Client: The target is limonene-1,2-epoxide hydrolase from Actinomycetota, an enzyme that uses water to open an epoxide ring. The binder is a nanobody of 112 residues, numbered straight along its chain.
Target sequence: MSSAPSPAATVDAFIAAICADDLERALTMVSDDVVYDNVPVGAVEGPDGIRQVLGGFLAPATGIDWVVHRQVAEGGTVMNERTDRFEMGGTWHELPVMGVFEVADGRITLWRDYFDMAPLQALLGGG
Starting binder sequence: EVQLVESGGGLVQAGGSLRLSCVASGIILNEYVLAWYRQPPGNERDWVATIWGEVTIYADSVKGRFTVSRDNAKNTLYLQMNSLEPEDTATYYCWDAGNDIWGQGTLVTVSS

The two are predicted to dock like this:
């Protein structure tokens, strides 16, 4: 009989779906009460919260390439170090991120990203 | 009922400036992702700028000329457009990504 994927495999598939610009497939891998926490900005809840924030932010992107450099898993907790690359207006932007995921029953219940807001604000908002 | 209403469009000479407003009702602008798009005559909507918290990002074609900002007390999103060019002629729309709601648009015409 099929079993739920490991927590690590769940996170791998989730990131792959986002990189394929298939947010709706990614959202099948989260729980109804998922917490999506961008630590420098704030947290939202539920698949609709992810759609609002991530979907809204990435809407103009013409390329999404999140590169996972390291990943460890222990029980239902998955942590990764990655560079979130995205192309907007012909320019690739890069954001180094440390992510923490909690996974239960093949679904992500927490997605928390730590990143430095100051370089992001200078890069994206500096004019 | 959630509504977004753009205003501030009009006819302007190349090199001029305009400030567009987008007033939200039925929601409170907060930490939501909000954006400006524009639709040139006969073309698809093109992304112009996004604001998320204190983060702003711009399409290359408008960077350095346009500034997006938000006044939470007035529940209003702004687009300051400077050094306008005829290629900026379009209907400008604000978009609330959270509710997937668009305004009706405001026409900006830049004459040479």
């Amino acid at each position: 009989m099929s079993s739920a994927p490991s927590p690590a495999a769940t996170v791998d598939a989730f990131i792959a779906a986002i990189c394929a610009d298939d947010l709706e497939r990614a959202l099948t891998m989260v729980s109804d009460d998922v917490v999506y926490d961008n630590v420098p900005v704030g947290a939202v809840e539920g698949p609709d919260g992810i759609r609002q924030v991530l979907g809204g932010f990435l809407a103009p992107a013409t390329g999404i390439d999140w590169v996972v450099h390291r990943q460890v898993a222990e029980g239902g907790t998955v942590m990764n170090e990655r560079t979130d690359r995205f192309e907007m207006g012909g320019t690739w932007h890069e954001l180094p991120v440390m992510g923490v995921f909690e996974v239960a029953d093949g679904r992500i219940t927490l997605w928390r990203d730590y990143f430095d807001m100051a370089p992001l604000q200078a890069l994206l908002g500096g004019g | 009922e959630v509504q977004l209403v753009e205003s501030g469009g009009g006819l302007v000479q190349a090199g001029g400036s305009l400030r567009l407003s987008c007033v939200a009702s039925g929601i409170i602008l907060n930490e939501y992702v909000l954006a400006w798009y524009r639709q040139p005559p006969g073309n698809e909507r093109d992304w112009v700028a996004t604001i998320w918290g204190e983060v702003t990002i711009y399409a290359d074609s408008v960077k350095g000329r346009f500034t997006v900002s938000r006044d939470n007390a007035k529940n209003t999103l702004y687009l300051q457009m400077n050094s306008l060019e005829p290629e900026d002629t379009a209907t400008y729309y604000c978009w609330d990504a959270g509710n997937d709601i668009w305004g009706q648009g405001t026409l900006v015409t830049v004459s040479s």
How does the starting design sit?

Consultant: Mostly on a greasy patch of the target, through CDR2. The binder's W52 packs on the target's N38, V41, V53 and F57, V55 on M117 and L120, and I57 on H93 and L124. In CDR1, V33 rests on V53 and G56. In CDR3, W95 covers G56 and A59, A97 meets G56, and the backbone of G98 hydrogen-bonds to Q52. From the framework, W47 packs on P60 and M88, and D60 hydrogen-bonds to T91. All of this is modelled: structures and binding outcomes alike are computed, and no affinity has been measured.

Client: Take A97F first. Does it favour or disfavour binding?

Consultant: The prediction is that it disfavours binding. A97 is a small CDR3 residue against the target's G56, and the model cannot place F97 with confidence. The likely problem is size: a large ring replaces a methyl group in a close-fitting spot. The starting design stays the best design so far.

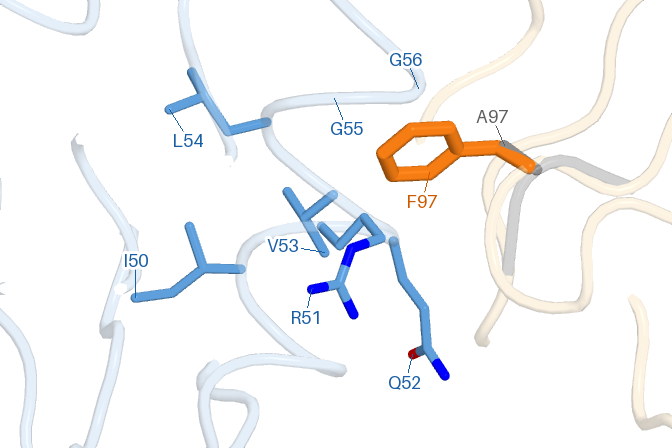
A97F laid onto the earlier pose, old side chain gray and new one orange, near the target's Q52, V53 and G56 in blue. Throughout, dashed lines are the polar contacts of just the one model drawn; the text follows the consensus of the predictions, so the two can differ.

Client: Next door, G98A. Is that mutant a stronger binder than the best design so far, or a weaker one?

Consultant: A weaker one, by prediction. G98 offers its backbone to the target's Q52 as a hydrogen bond, and with A98 that contact is no longer confidently modelled. Even a methyl group may crowd a place where glycine has no side chain. G98 stays.

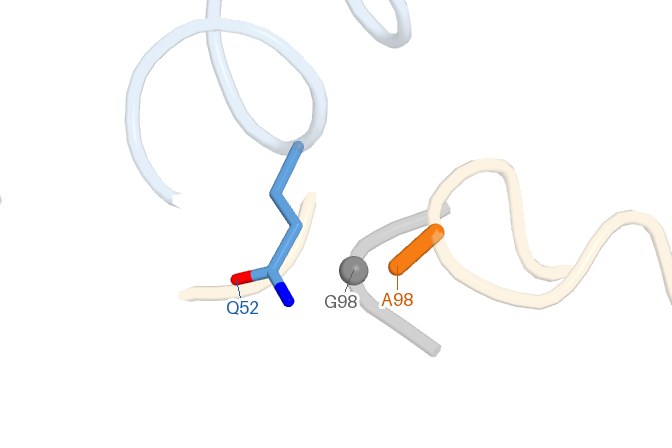
G98A beside the target's Q52.

Client: And the double mutant E31W/G98N: tighter or looser?

Consultant: Looser, the model expects. E31, in CDR1, has no steady contact to lose, while G98 has its backbone bond to Q52. Neither W31 nor N98 settles in a reliable position. N98 again puts a side chain where glycine has none, which may contribute, but the pair cannot be split. Neither replacement is kept.

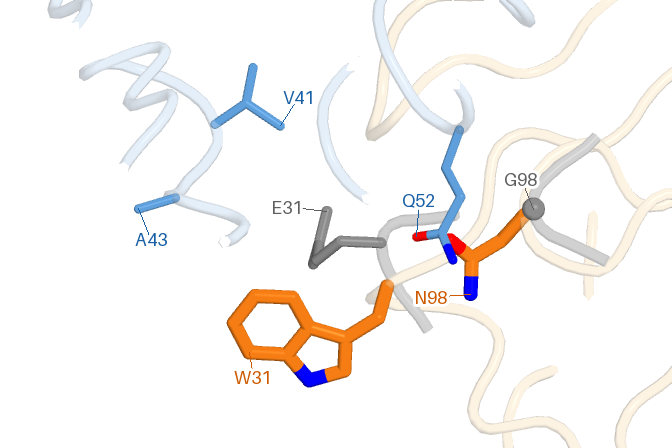
E31W/G98N laid onto the earlier pose, near the target's V41, A43 and Q52.

Client: Suppose the binder carries V55I. How does it fare against the best design so far?

Consultant: Likely better, so I55 is carried forward. The contacts don't clearly say why. V55 packs on the target's M117 and L120, whereas I55 is seen only on M117. Elsewhere, the framework's K63 gains a contact with G126. Isoleucine does keep this CDR2 position greasy, as its neighbours require.

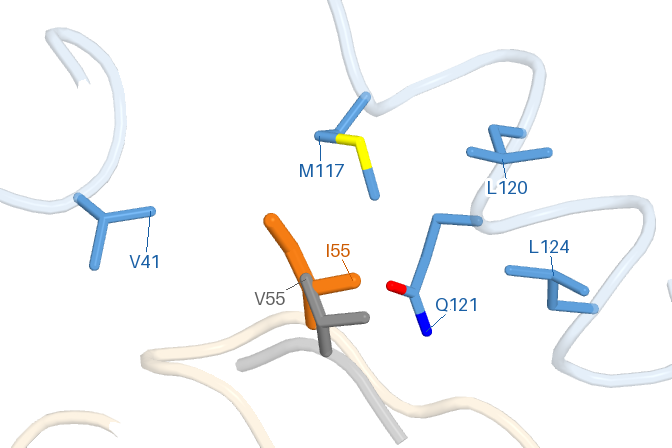
V55I among the target's V41, M117, L120 and L124.

Client: With I55 in place, is the effect of I55T/A97G on affinity positive, negative or null?

Consultant: Negative, and strongly so by prediction. I55 packs on M117, while A97 now only grazes Q52 and G56. Neither new residue is placed with confidence. Threonine is more polar than isoleucine, a plausible handicap against methionine, but the loss can't be assigned to one replacement. I55 and A97 remain.

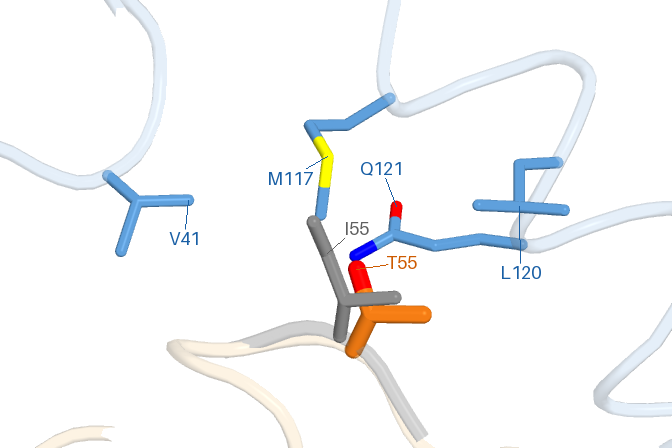
I55T, one half of the double mutant, near the target's V41, M117 and L120.

Client: Does I57F/A97K favour binding or disfavour it?

Consultant: It is predicted to disfavour binding heavily. The binder's I57, in CDR2, packs on the target's own F57 and on L124; A97 has only its light touch on Q52 and G56. The model commits to no position for either new side chain. Both are bulkier than what they replace, so crowding is possible at either site, and the pair doesn't show which matters. Both originals stay.

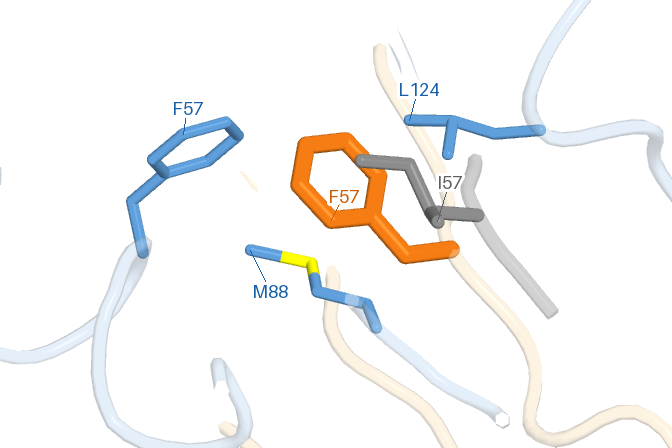
The binder's I57F, near the target's F57, M88 and L124.

Client: What about N30S/I57K, a stronger binder or a weaker one?

Consultant: Much weaker, according to the prediction. N30, in CDR1, just brushes Q52, while I57 holds its greasy contacts with F57 and L124. Neither replacement gets a dependable placement. A charged lysine is a poor match for those two target residues, so I57K is the likelier culprit, though S30 isn't cleared. The best design so far is unchanged.

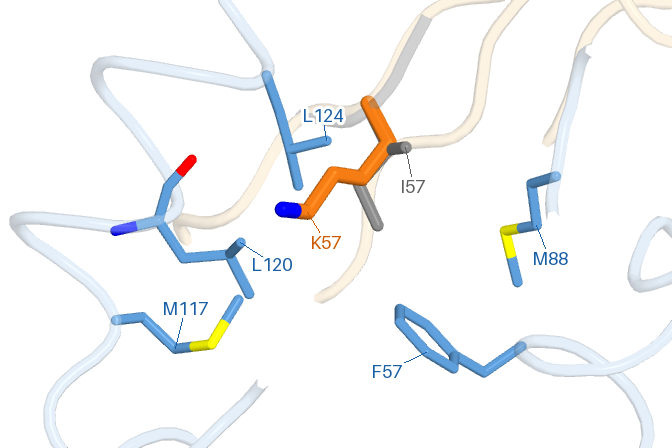
I57K laid onto the earlier pose, near the target's F57, M88, M117 and L124.

Client: N30Y on its own, then. Tighter or looser?

Consultant: Tighter, by prediction, and Y30 is carried forward. In place of N30's faint touch on Q52, Y30 packs on the target's V41, and V33 gains F57. The aromatic ring probably helps by giving valine a broader nonpolar surface than asparagine can.

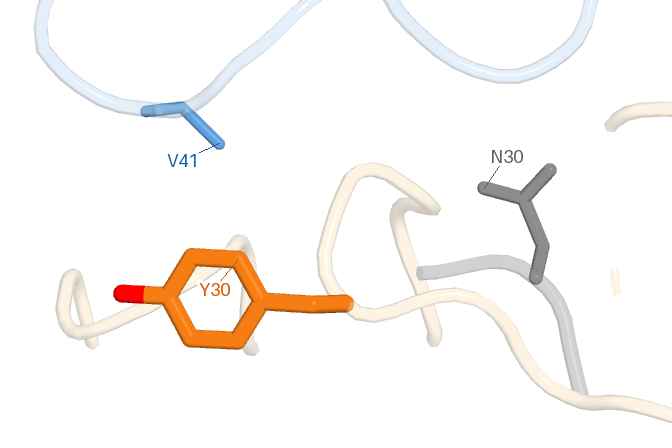
N30Y near the target's V41, with the old binder laid onto the new pose.

Client: Now L34V. How would the binder fare with it?

Consultant: Likely far worse. L34 sits in CDR1 but has no steady contact with the target, and neither does V34. The losses are nearby: Y30 lets go of V41, E31 of G42, and V33 of F57. The smaller side chain may support the loop less well, an indirect effect. L34 stays.

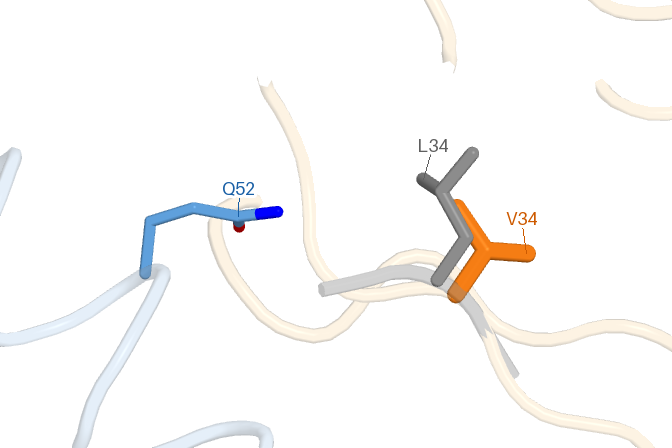
L34V, with the target's Q52 the nearest residue drawn.

Client: Is the effect of E31N/W52I positive, negative or null?

Consultant: Strongly negative, the model predicts. E31 now packs on G42, and W52 spans N38, V41, V53, F57 and F115. Neither N31 nor I52 is confidently positioned. Isoleucine has far less surface than tryptophan to cover that stretch, which may account for much of the loss, but N31 changes at the same time. Both originals are retained.

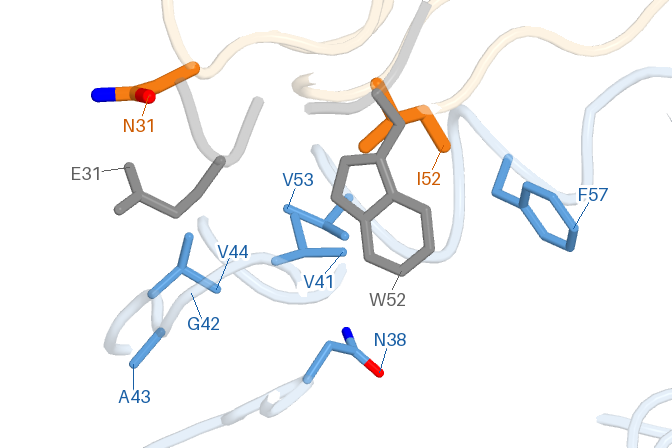
E31N/W52I among the target's N38, V41, G42, V53 and F57.

Client: Try E31T alone. Does it favour or disfavour binding?

Consultant: Neither; predicted binding is about the same. T31 keeps G42 and adds V41, while I57 gains M88 and D60 gains G89. Those extra contacts bring no expected benefit, and they don't explain why. What the result does suggest is that the negative charge at 31 isn't essential. The best design so far keeps E31.

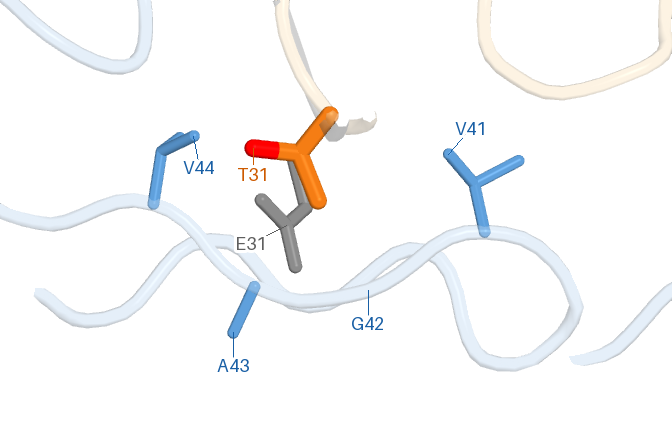
E31T near the target's V41, G42, A43 and V44.

Client: Back to position 30, with Y30M. A stronger binder or a weaker one?

Consultant: Weaker, by prediction. Y30 packs on V41, but M30 finds no steady partner on the target. E31 also loses G42, V33 its backbone hydrogen bond to Q52, and W95 its packing on G56. Methionine is greasy but lacks the ring, so the aromatic group itself seems to matter here. Y30 stays.

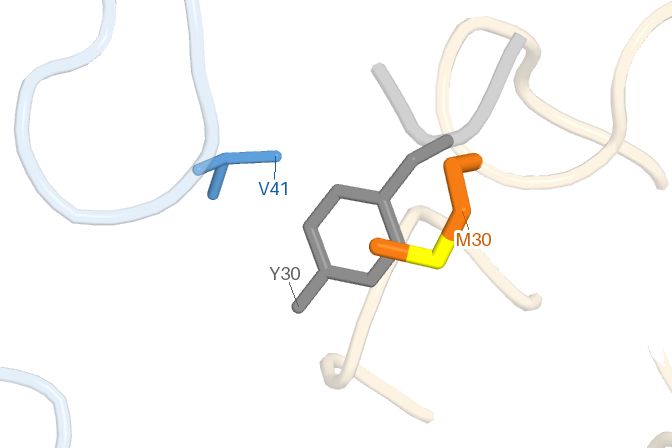
Y30M beside the target's V41.

Client: If a ring helps at 30, is the E31F mutant tighter or looser?

Consultant: Looser, the prediction says. E31 packs on G42, while F31 makes only glancing contact with V41, G42 and V53. Meanwhile Y30 loses V41 and Y58 loses G126. The bulky ring may be competing with Y30 for the same area. E31 remains.

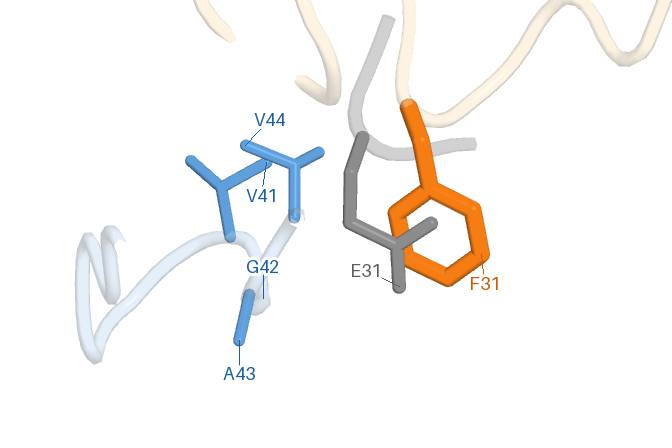
E31F near the target's V41, G42, A43 and V44.

Client: How would the binder fare with W52M/D96T?

Consultant: Likely far worse. W52 covers N38, V41, V53, F57 and F115, and D96, in CDR3, hydrogen-bonds to Q52. Neither M52 nor T96 is placed with any certainty. Methionine is greasy but narrower than tryptophan, so lost coverage is a fair guess, with the D96 change mixed in. W52 and D96 stay.

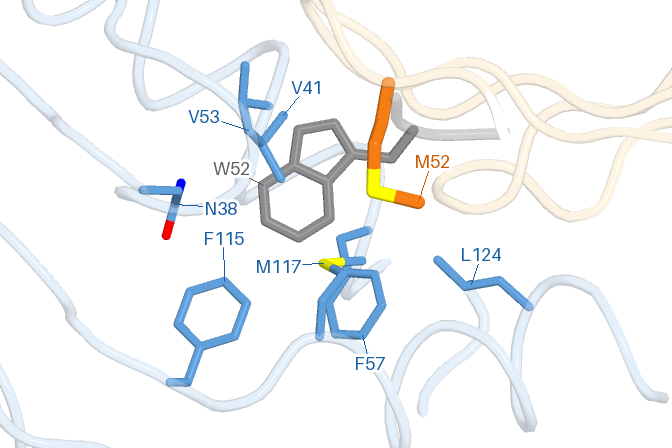
W52M, one half of the double mutant, among the target's N38, V41, V53, F57 and F115.

Client: And G98E: positive, negative or null?

Consultant: Negative, by a wide margin in the prediction. G98 barely meets Q52 in this design, whereas E98 both packs on Q52 and hydrogen-bonds to it through its backbone. Yet CDR1 pays: Y30 loses V41, E31 loses G42, and Y32 loses Q52. The large, charged side chain may push that loop away. G98 is kept.

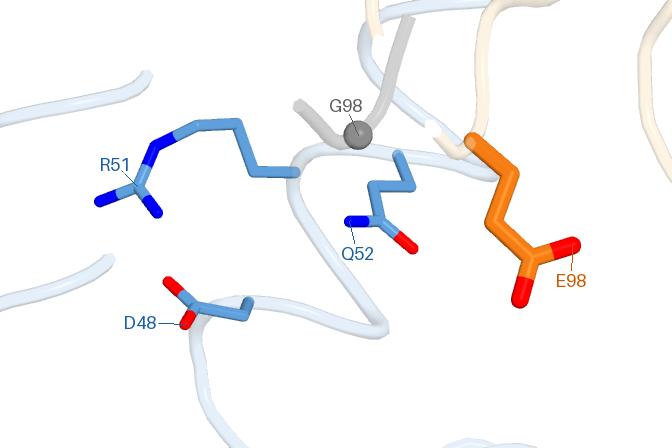
G98E near the target's D48, R51 and Q52.

Client: Does G53K/I55V favour binding or disfavour it?

Consultant: It strongly favours binding, by prediction, and both replacements are carried forward. K53 packs on V41, which G53 hardly reaches. V55 gives up L120 but keeps M117 and adds V41 and F57. V33 gains Q52, T50 gains F57, and W52 trades N38 for G42. Y30 and E31 lose V41 and G42. Lysine's long carbon chain could help cover V41, but the pair doesn't reveal which replacement matters more.

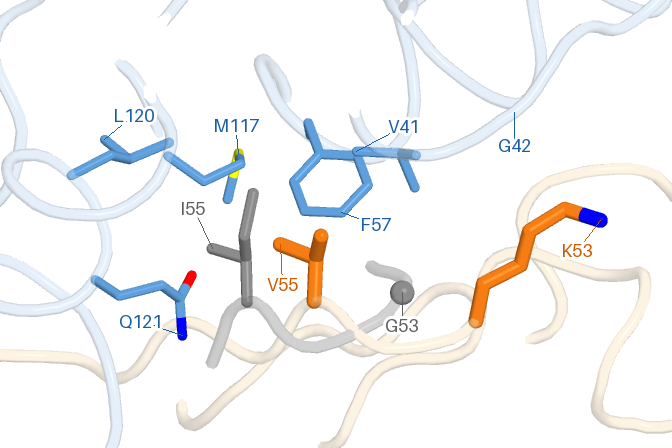
G53K/I55V among the target's V41, G42, F57, M117 and L120.

Client: On that background, is E31I a stronger binder or a weaker one?

Consultant: Much weaker, as predicted. E31 only skims Q52 here, and I31 has no steady contact. W52 regains N38, V55 regains L120, and K53's side chain hydrogen-bonds to the backbone of P40. Against that, V33 loses Q52, T50 loses F57, and W52 loses G42. This mixed exchange doesn't explain so large a drop. E31 stays.

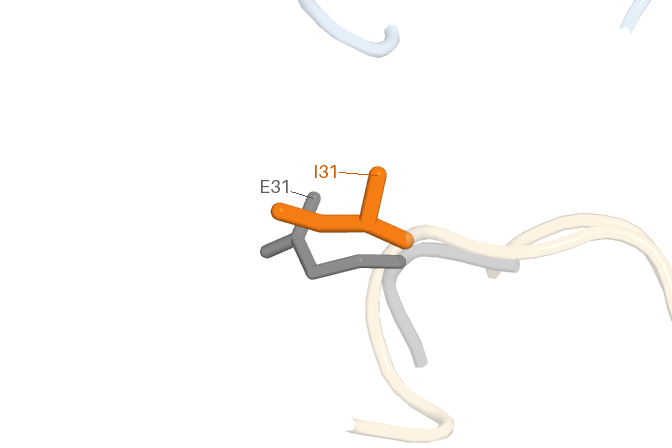
E31I with the old binder laid onto the new pose; no target residue lies close enough to be drawn.

Client: So where does that leave the design?

Consultant: The G53K/I55V mutant is the overall best, predicted to bind far better than the starting design. It differs from the start by N30Y and G53K, since position 55 is valine again.
Final binder sequence: EVQLVESGGGLVQAGGSLRLSCVASGIILYEYVLAWYRQPPGNERDWVATIWKEVTIYADSVKGRFTVSRDNAKNTLYLQMNSLEPEDTATYYCWDAGNDIWGQGTLVTVSS

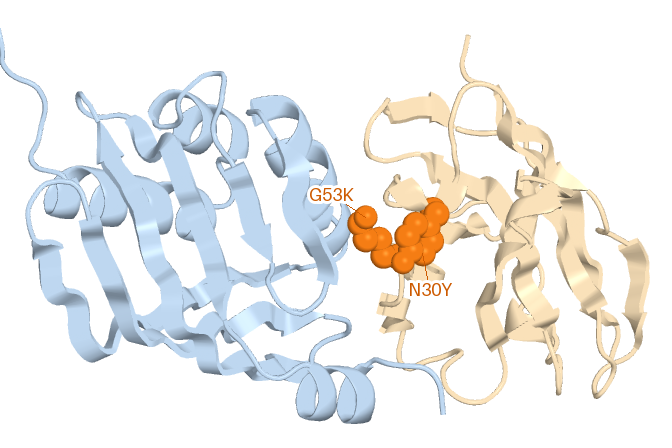
The whole final complex, target pale blue and binder pale orange, with the changed side chains at 30 and 53 as orange spheres.

Client: What does this target want from a binder?

Consultant: The predictions favor a greasy CDR2 surface over V41, V53, F57, M117 and L124. Keep tryptophan at 52 and isoleucine at 57; their replacements all do badly, though always in pairs. At 55, valine and isoleucine both serve, while threonine fails alongside A97G. Lysine at 53 looks promising, but it is tested only with I55V.

In CDR1, position 30 prefers tyrosine to asparagine or methionine, although its V41 contact is gone in the final model. Position 31 accepts glutamate or threonine; phenylalanine and isoleucine hurt. Keep L34, which matters without touching the target.

In CDR3, leave G98 bare, and avoid a large ring at 97. W95 still covers G56 and A59, while V33's backbone holds Q52. Around the edge, the backbones of T56 and Y58 hydrogen-bond to Q121 and L124, and K63's side chain reaches the backbone of A122 and L123. Preserve those polar ties, and judge a replacement by the whole interface: added contacts alone don't guarantee better predicted binding.